Nanobody substitutions against a bacterial DUF6917 domain-containing protein

The nanobody covered a surface of strands and neighboring loops on its target, a bacterial DUF6917 domain-containing protein. This patch mixed small hydrophobic side chains with charged ones, and the starting design met it through CDR1 and CDR3.

Target sequence: MNPQEDGDKLTVTGRLVKILVHRREDRGMSVDEWASRCVRSGEVHELVTTDQHDTTTGARVDRVGFLGFVEISEAGVVDRGDPVVIDGKRVGSVLGFDSCHFPNHYNILIAVDATVTGRELGLTPDMKVSIGPQP

Starting nanobody: EVQLVESGGGLVQPGRSLTLSCAASGFLDVVSLLGWYRQAPGKQRELVAAIVVGVTTYIDSVRGRFTISRDNAKNSIYLQMNSLRPEDTALYYCARRRYTGPDGLKVLYWGQGTQVTVSS

Here is the predicted structure of the unmutated complex.
């Protein structure tokens, strides 16, 4: 969130609809130029952790751990830096986006200290996801 | 910004135990890569124990004697040190780290340190 440009916003919420259990060391994702994306209710997007924190446009992201897919319940704007909370546990913050599967969905990249998968976090379908301001 | 504050150090006799605590200000992510380091006089700072998502690692000289743990509700990590030896004497630091590759680590934040002295 850029305090020189951004005011208050509502938190984006959703639920996990599919859990992923794998990681890659050479995935080849690319950081999109946009620091934010609008998401609508009913959209399904992928959550991906990475320990690579370079936000330069086009930065290559190879080390990833896959969490799963989220269906958006309450729409809004996802910004770089937003906290990502799943089942009440803070996982990391939004790094940015990768569009390699567009128009099917976006990959929401989550900055973390060490990559983690949905299995390693004990994630299950129907768990609540929140992205953005936390109470 | 996260601040790390260690406590629990002191002077103890060989064979005794101490528990070190490290409290973080603000919330830590559940995937935060945390660890304890120590620096003996005249030596370089070395990793002692690390924990992420319940997986723990130890250097050989402390394995079986030291136990790292994490309490997410208290936003804290601990180091239980049993069967202390004079060579465990050091300034102990809590640290948050990040992987920089398969074999690389970077320390993001250090605590101020807590002194452990083991002597007769």
């Amino acid at each position: 969130m850029n305090p020189q440009e951004d005011g208050d916003k509502l938190t984006v919420t959703g639920r996990l609809v599919k859990i992923l259990v794998h990681r890659r060391e050479d995935r080849g994702m690319s950081v999109d130029e946009w620091a934010s994306r609008c998401v609508r209710s009913g959209e399904v997007h992928e959550l991906v952790t990475t320990d690579q924190h370079d936000t330069t446009t086009g930065a290559r992201v190879d080390r990833v751990g896959f969490l799963g897919f989220v269906e958006i319940s309450e729409a809004g704007v996802v910004d770089r830096g937003d906290p990502v909370v799943i089942d009440g546990k803070r996982v990391g913050s939004v790094l940015g986006f990768d569009s390699c599967h567009f128009p099917n969905h976006y990959n929401i990249l989550i900055a973390v200290d060490a990559t983690v998968t949905g299995r390693e976090l004990g994630l299950t379908p129907d768990m609540k996801v929140s992205i953005g301001p936390q109470p | 910004e996260v601040q790390l504050v260690e406590s629990g150090g002191g002077l103890v006799q060989p064979g005794r135990s101490l528990t070190l605590s490290c409290a973080a200000s603000g919330f830590l992510d559940v995937v935060s890569l945390l660890g304890w380091y120590r620096q003996a006089p005249g030596k370089q700072r070395e990793l002692v124990a690390a924990i992420v998502v319940g997986v723990t690692t130890y250097i050989d000289s402390v394995r079986g004697r030291f136990t790292i743990s994490r309490d997410n509700a208290k936003n804290s990590i601990y180091l239980q040190m049993n069967s202390l030896r004079p060579e465990d004497t050091a300034l102990y630091y809590c640290a948050r780290r990040r992987y920089t590759g398969p074999d690389g680590l970077k320390v993001l934040y250090w605590g101020q340190g807590t002194q452990v002295t083991v002597s007769s």

All structures and binding outcomes described here were computed, and none was measured. Residues are numbered sequentially along each chain rather than by an antibody scheme. Each mutant was made from, and compared with, the best design up to that point, called the working design.

1. Pro102Ala replaced a CDR3 proline that had no lasting contact with the target. The mutant scored below the working design and was dropped. It could not be placed reliably on the target, so contacts do not explain the result, though proline's restricted backbone may have helped to shape the loop.

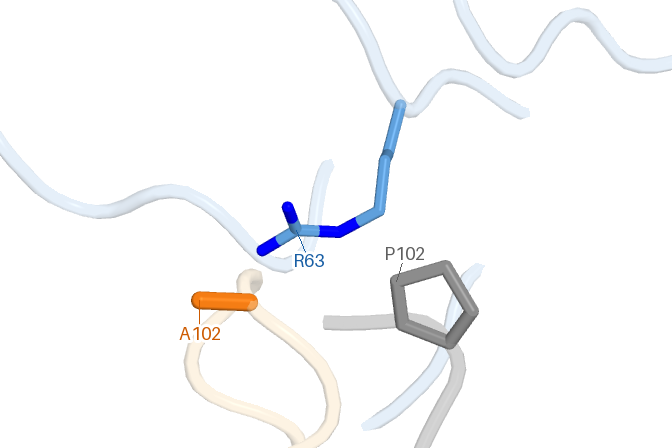
Pro102Ala is overlaid on the earlier design's pose near target Arg63, with the old side chain in gray, the new one in orange and the target in blue. These views use one predicted model apiece and draw its polar contacts as dashes; the text counts only contacts that most of the models share.

2. Arg98Pro changed a CDR3 arginine that hydrogen-bonded to target His53 and lay against both His53 and Asp113. The substitution was computed to be unfavorable, and Arg98 stayed. The mutant's binding position was uncertain. Proline lacks arginine's reach and hydrogen-bond donors, and it may also have distorted the loop.

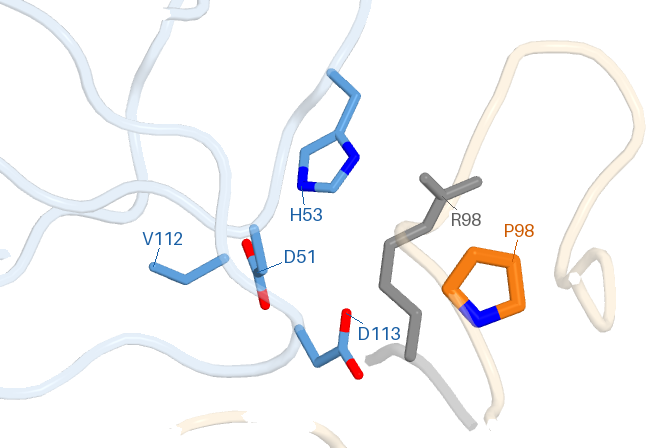
Arg98Pro is shown with target Asp51, His53, Val112 and Asp113.

3. Tyr99Arg replaced a CDR3 tyrosine that rested on target Ala114 and shared a backbone-to-backbone hydrogen bond with Asp113. The modelled interaction got stronger, and the mutant became the working design. Arg99 kept those contacts, formed a salt bridge with target Glu25 and touched Asp51, while binder Arg98 gained a salt bridge to target Asp113. Pairing with these acidic residues probably outweighed any repulsion from the target's nearby Arg63.

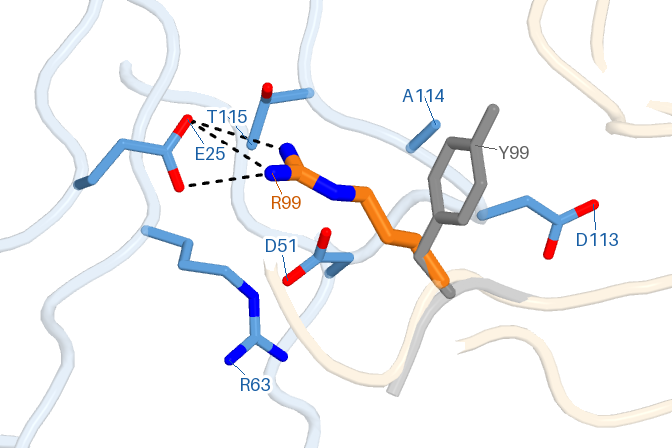
Tyr99Arg is shown among target Glu25, Asp51, Arg63, Asp113 and Ala114.

4. Arg97Leu altered a CDR3 residue that only grazed target Asp113. The mutant outperformed the working design in silico, and the substitution was carried forward. Leucine made equally little contact, so the interface offered no clear explanation. It may have suited the loop's own structure, or eased charge crowding in a run of arginines.

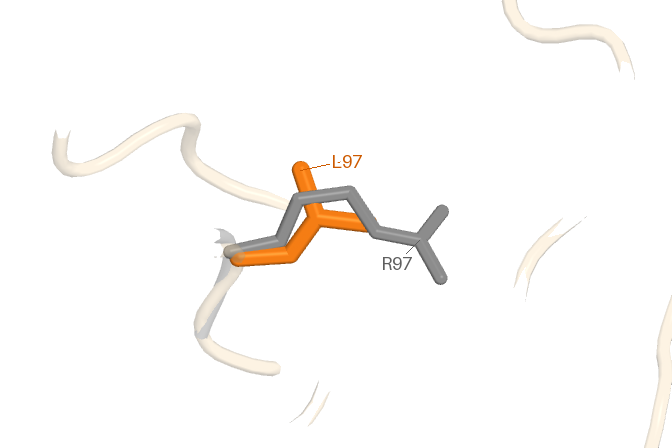
Arg97Leu is shown with no target residue close enough to draw.

5. Val30Ile enlarged a CDR1 residue that sat against target Lys89 and hydrogen-bonded, backbone to backbone, with Arg90. The mutant scored about level with the working design, which kept valine. Ile30 preserved these contacts and also reached target Val91. The backbone bond, available to either residue, may have mattered more than the added hydrophobic surface.

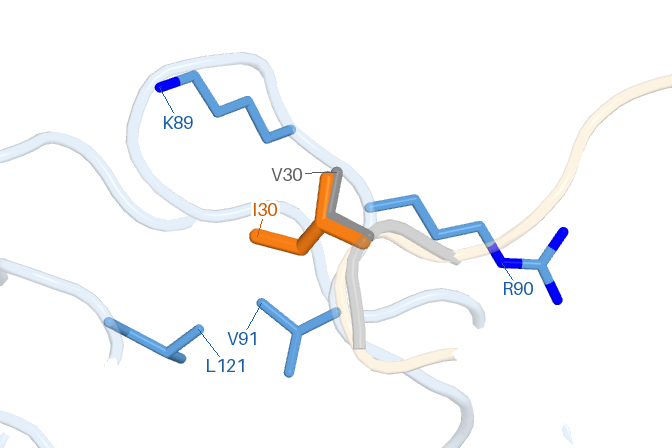
Val30Ile is shown beside target Lys89, Arg90, Val91 and Leu121.

6. Val55Arg changed a CDR2 valine that made no consistent contact with the target. The substitution was computed to be favorable and joined the working design. Arg55 lay along Glu120, in a target helix, formed a salt bridge with it and hydrogen-bonded to the backbone of target Thr115. The long, charged side chain apparently reached partners that valine could not, enough to offset its closeness to target Arg23.

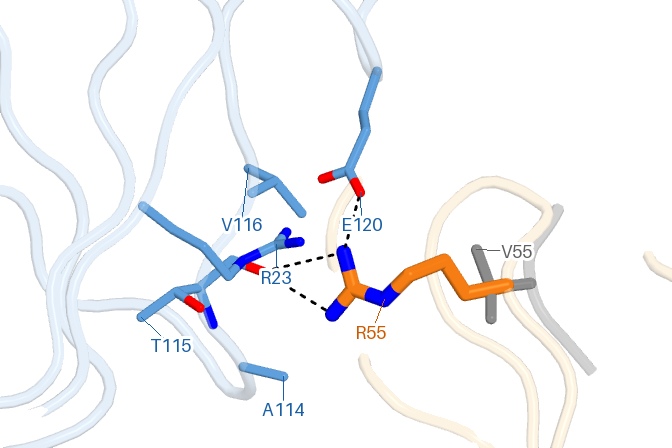
Val55Arg is shown with target Arg23, Thr115, Val116 and Glu120.

7. Val52Ile lengthened a CDR2 side chain that touched target Ala114 in the working design. The modelled interaction was essentially unchanged, and valine was retained. Ile52 contacted target Val116 as well as Ala114, suggesting that the site had room for a slightly larger hydrophobic residue but gained little from it.

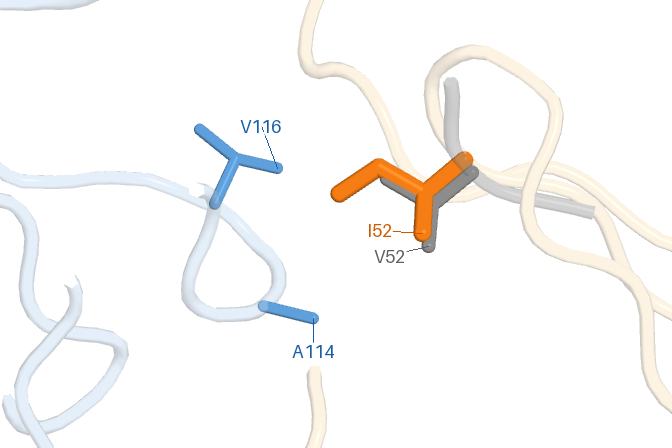
Val52Ile is shown next to target Ala114 and Val116.

8. Val31Phe put an aromatic ring in CDR1, where valine nestled among target Val91, Val112, Val116 and Leu121. The mutant underperformed in silico and was set aside. Phe31 touched target Lys89, Val91 and Leu121 but no longer met Val112 or Val116. The binder also lost the backbone bond from Val30 to target Arg90, the hydrogen bond from Arg98 to target His53 and a salt bridge that Arg99 had by then formed with target Asp51. The ring was probably too bulky for this hydrophobic patch and shifted both loops.

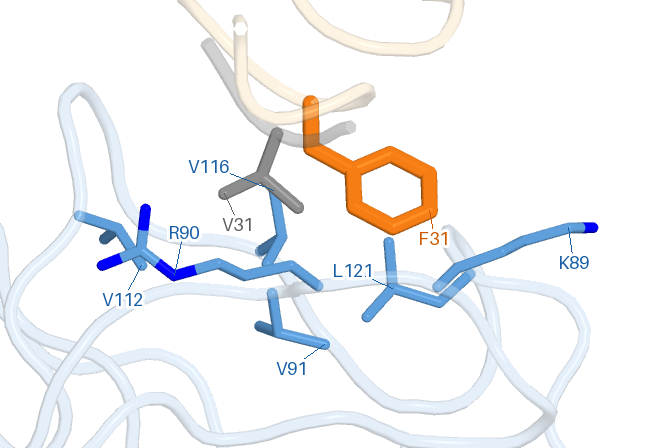
Val31Phe is shown among target Lys89, Arg90, Val91, Val112, Val116 and Leu121.

9. Thr100Ser removed a methyl group from a CDR3 residue whose backbone hydrogen-bonded to target Arg63. The substitution was computed to be neutral and was not adopted. Ser100 only brushed Arg63, while binder Arg98 made a salt bridge to target Asp113 that the working design no longer showed. The loss and the gain may have balanced.

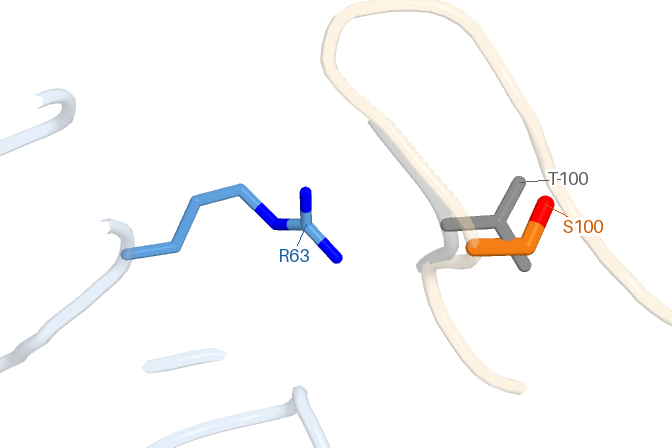
Thr100Ser is shown near target Arg63.

10. Arg99His replaced the arginine that formed salt bridges with target Glu25 and Asp51, touched Ala114 and bonded to the backbone of Asp113. The mutant scored on a par with the working design, so Arg99 remained. His99 kept the backbone bond and lay against Asp51 and Ala114 without the salt bridges, and binder Asp29 gained contact with target Gly92. Less repulsion from target Arg63 may have compensated. Since histidine did about as well, salt bridges were probably not the whole reason for arginine's advantage over tyrosine; the contact with Asp51, shared by arginine and histidine, may also have counted.

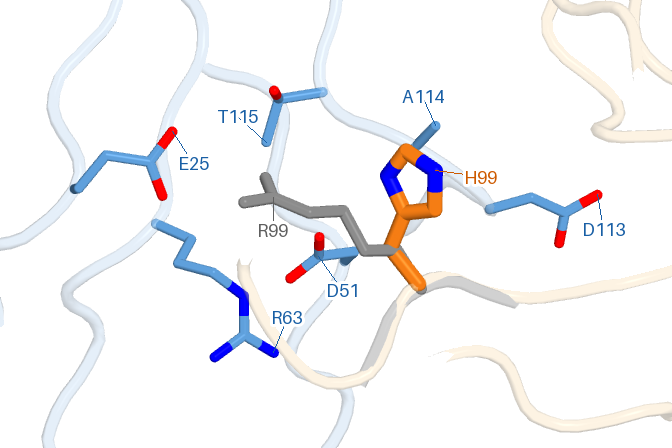
Arg99His is shown with target Glu25, Asp51, Arg63, Asp113 and Ala114.

11. Val30Ile came up again, now with Arg55 in the binder and with valine still touching target Lys89 and bonding to the Arg90 backbone. The modelled interaction held about steady, and valine stayed. Isoleucine again added contact with target Val91, and binder Asp29 met target Gly92, but this extra contact along the strand appeared to be worth little.

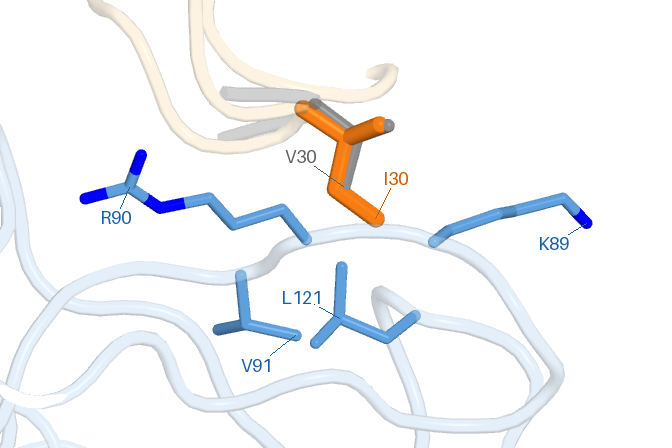
Val30Ile is shown against target Lys89, Arg90, Val91 and Leu121.

12. Phe27Trp enlarged a CDR1 ring that leaned on target Arg90. The mutant roughly matched the working design in silico and was not carried forward. Trp27 had no persistent target contact, which suggested that the phenylalanine's contact contributed little to predicted binding.

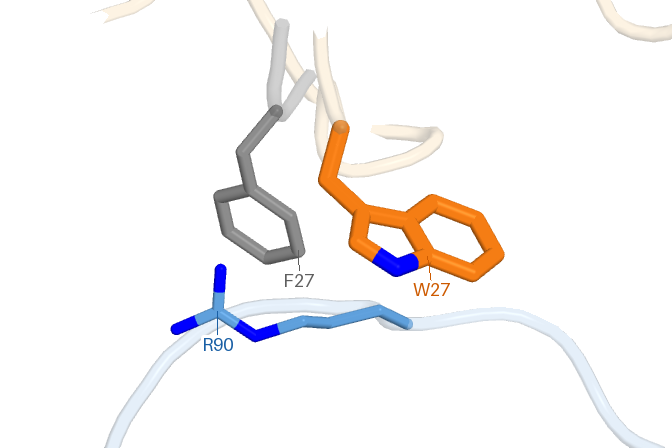
Phe27Trp is shown with target Arg90.

13. Leu33Asn put a polar side chain in place of a CDR1 leucine that pressed against target Asp113 and hydrogen-bonded to it through the binder's backbone. The mutant scored far below the working design and was discarded. No dependable arrangement of the complex emerged, so the cause remained uncertain. Asparagine could in principle make the same backbone bond, but leucine's hydrophobic bulk may have held the backbone in position for it.

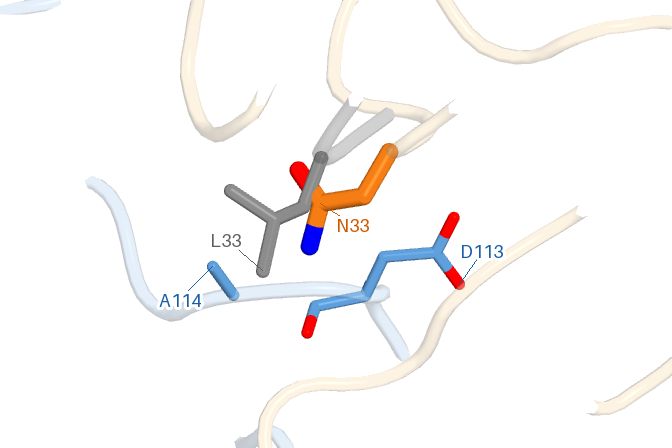
Leu33Asn is shown beside target Asp113 and Ala114.

14. Arg96Asn shortened and neutralized a CDR3 side chain that formed a salt bridge with target Asp113. The modelled interaction got weaker, and Arg96 was kept. Asn96 still hydrogen-bonded to Asp113, and binder Arg98 gained a salt bridge to it, but binder Leu33 lost its backbone bond there. Arg96 probably both matched the aspartate's charge and helped to align it with CDR1.

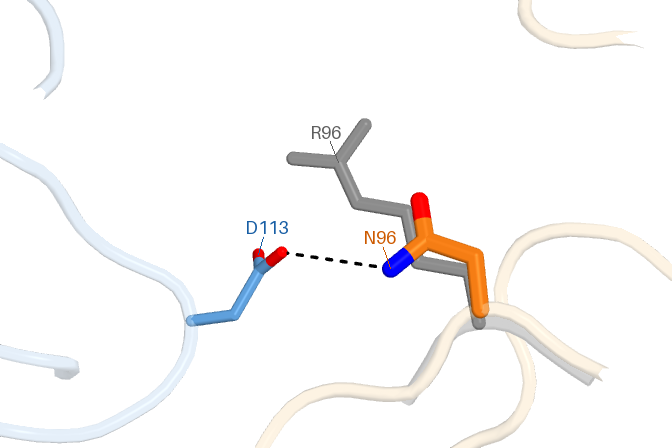
Arg96Asn is shown with target Asp113.

15. Val52Ser placed a small polar residue where the CDR2 valine rested on target Ala114. The substitution was computed to be unfavorable and was left out. Ser52 held no stable contact with the target, and binder Arg99 lost both its salt bridge to target Asp51 and its proximity to Arg63. Taken with the neutral Val52Ile, this suggested that a hydrophobic contact on Ala114 helped to seat CDR3 as well.

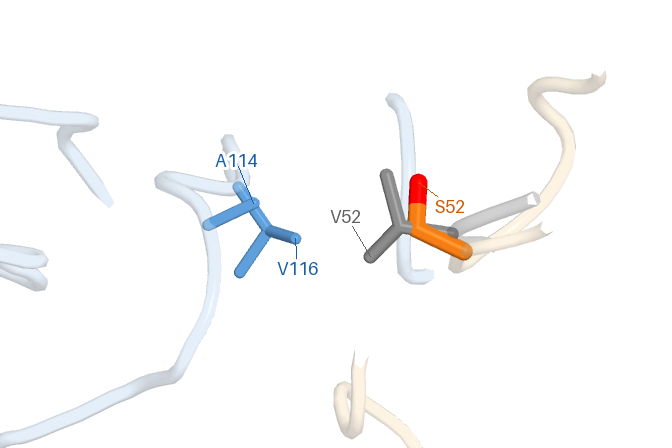
Val52Ser is shown near target Ala114 and Val116.

The best design overall carried Val55Arg, Arg97Leu and Tyr99Arg. It scored far above the starting nanobody, and its interface was predicted with confidence.

Final nanobody: EVQLVESGGGLVQPGRSLTLSCAASGFLDVVSLLGWYRQAPGKQRELVAAIVVGRTTYIDSVRGRFTISRDNAKNSIYLQMNSLRPEDTALYYCARLRRTGPDGLKVLYWGQGTQVTVSS

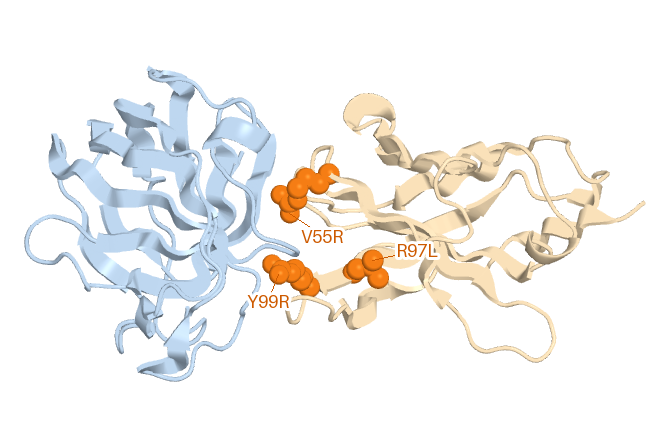
The whole final complex is shown with the target in pale blue, the binder in pale orange and the side chains that differ from the start as orange spheres.

The predictions favored a binder centered on target Asp113, which was held by the binder's Leu33, Arg96 and Arg98 and by the backbone at position 99. Beside this polar center, they favored compact hydrophobic side chains: valine at binder position 31, against target Val91, Val112, Val116 and Leu121, and valine or isoleucine at 52, against target Ala114. Binder Asp29 and either valine or isoleucine at 30 lined the target strand around Arg90, although Asp29 was never varied. Toward the edges, the predictions favored arginine at 55 to reach target Glu120, and arginine or histidine at 99 beside target Asp51. Leucine was preferred to arginine at 97, despite scarcely meeting the target.

Extra bulk at binder positions 27, 30 and 52 brought no predicted gain. The changes to avoid, by these predictions, were a large ring at 31, a small polar residue at 52, a short neutral one at 96, adding proline at 98, replacing it at 102 and, above all, exchanging Leu33 for polar asparagine.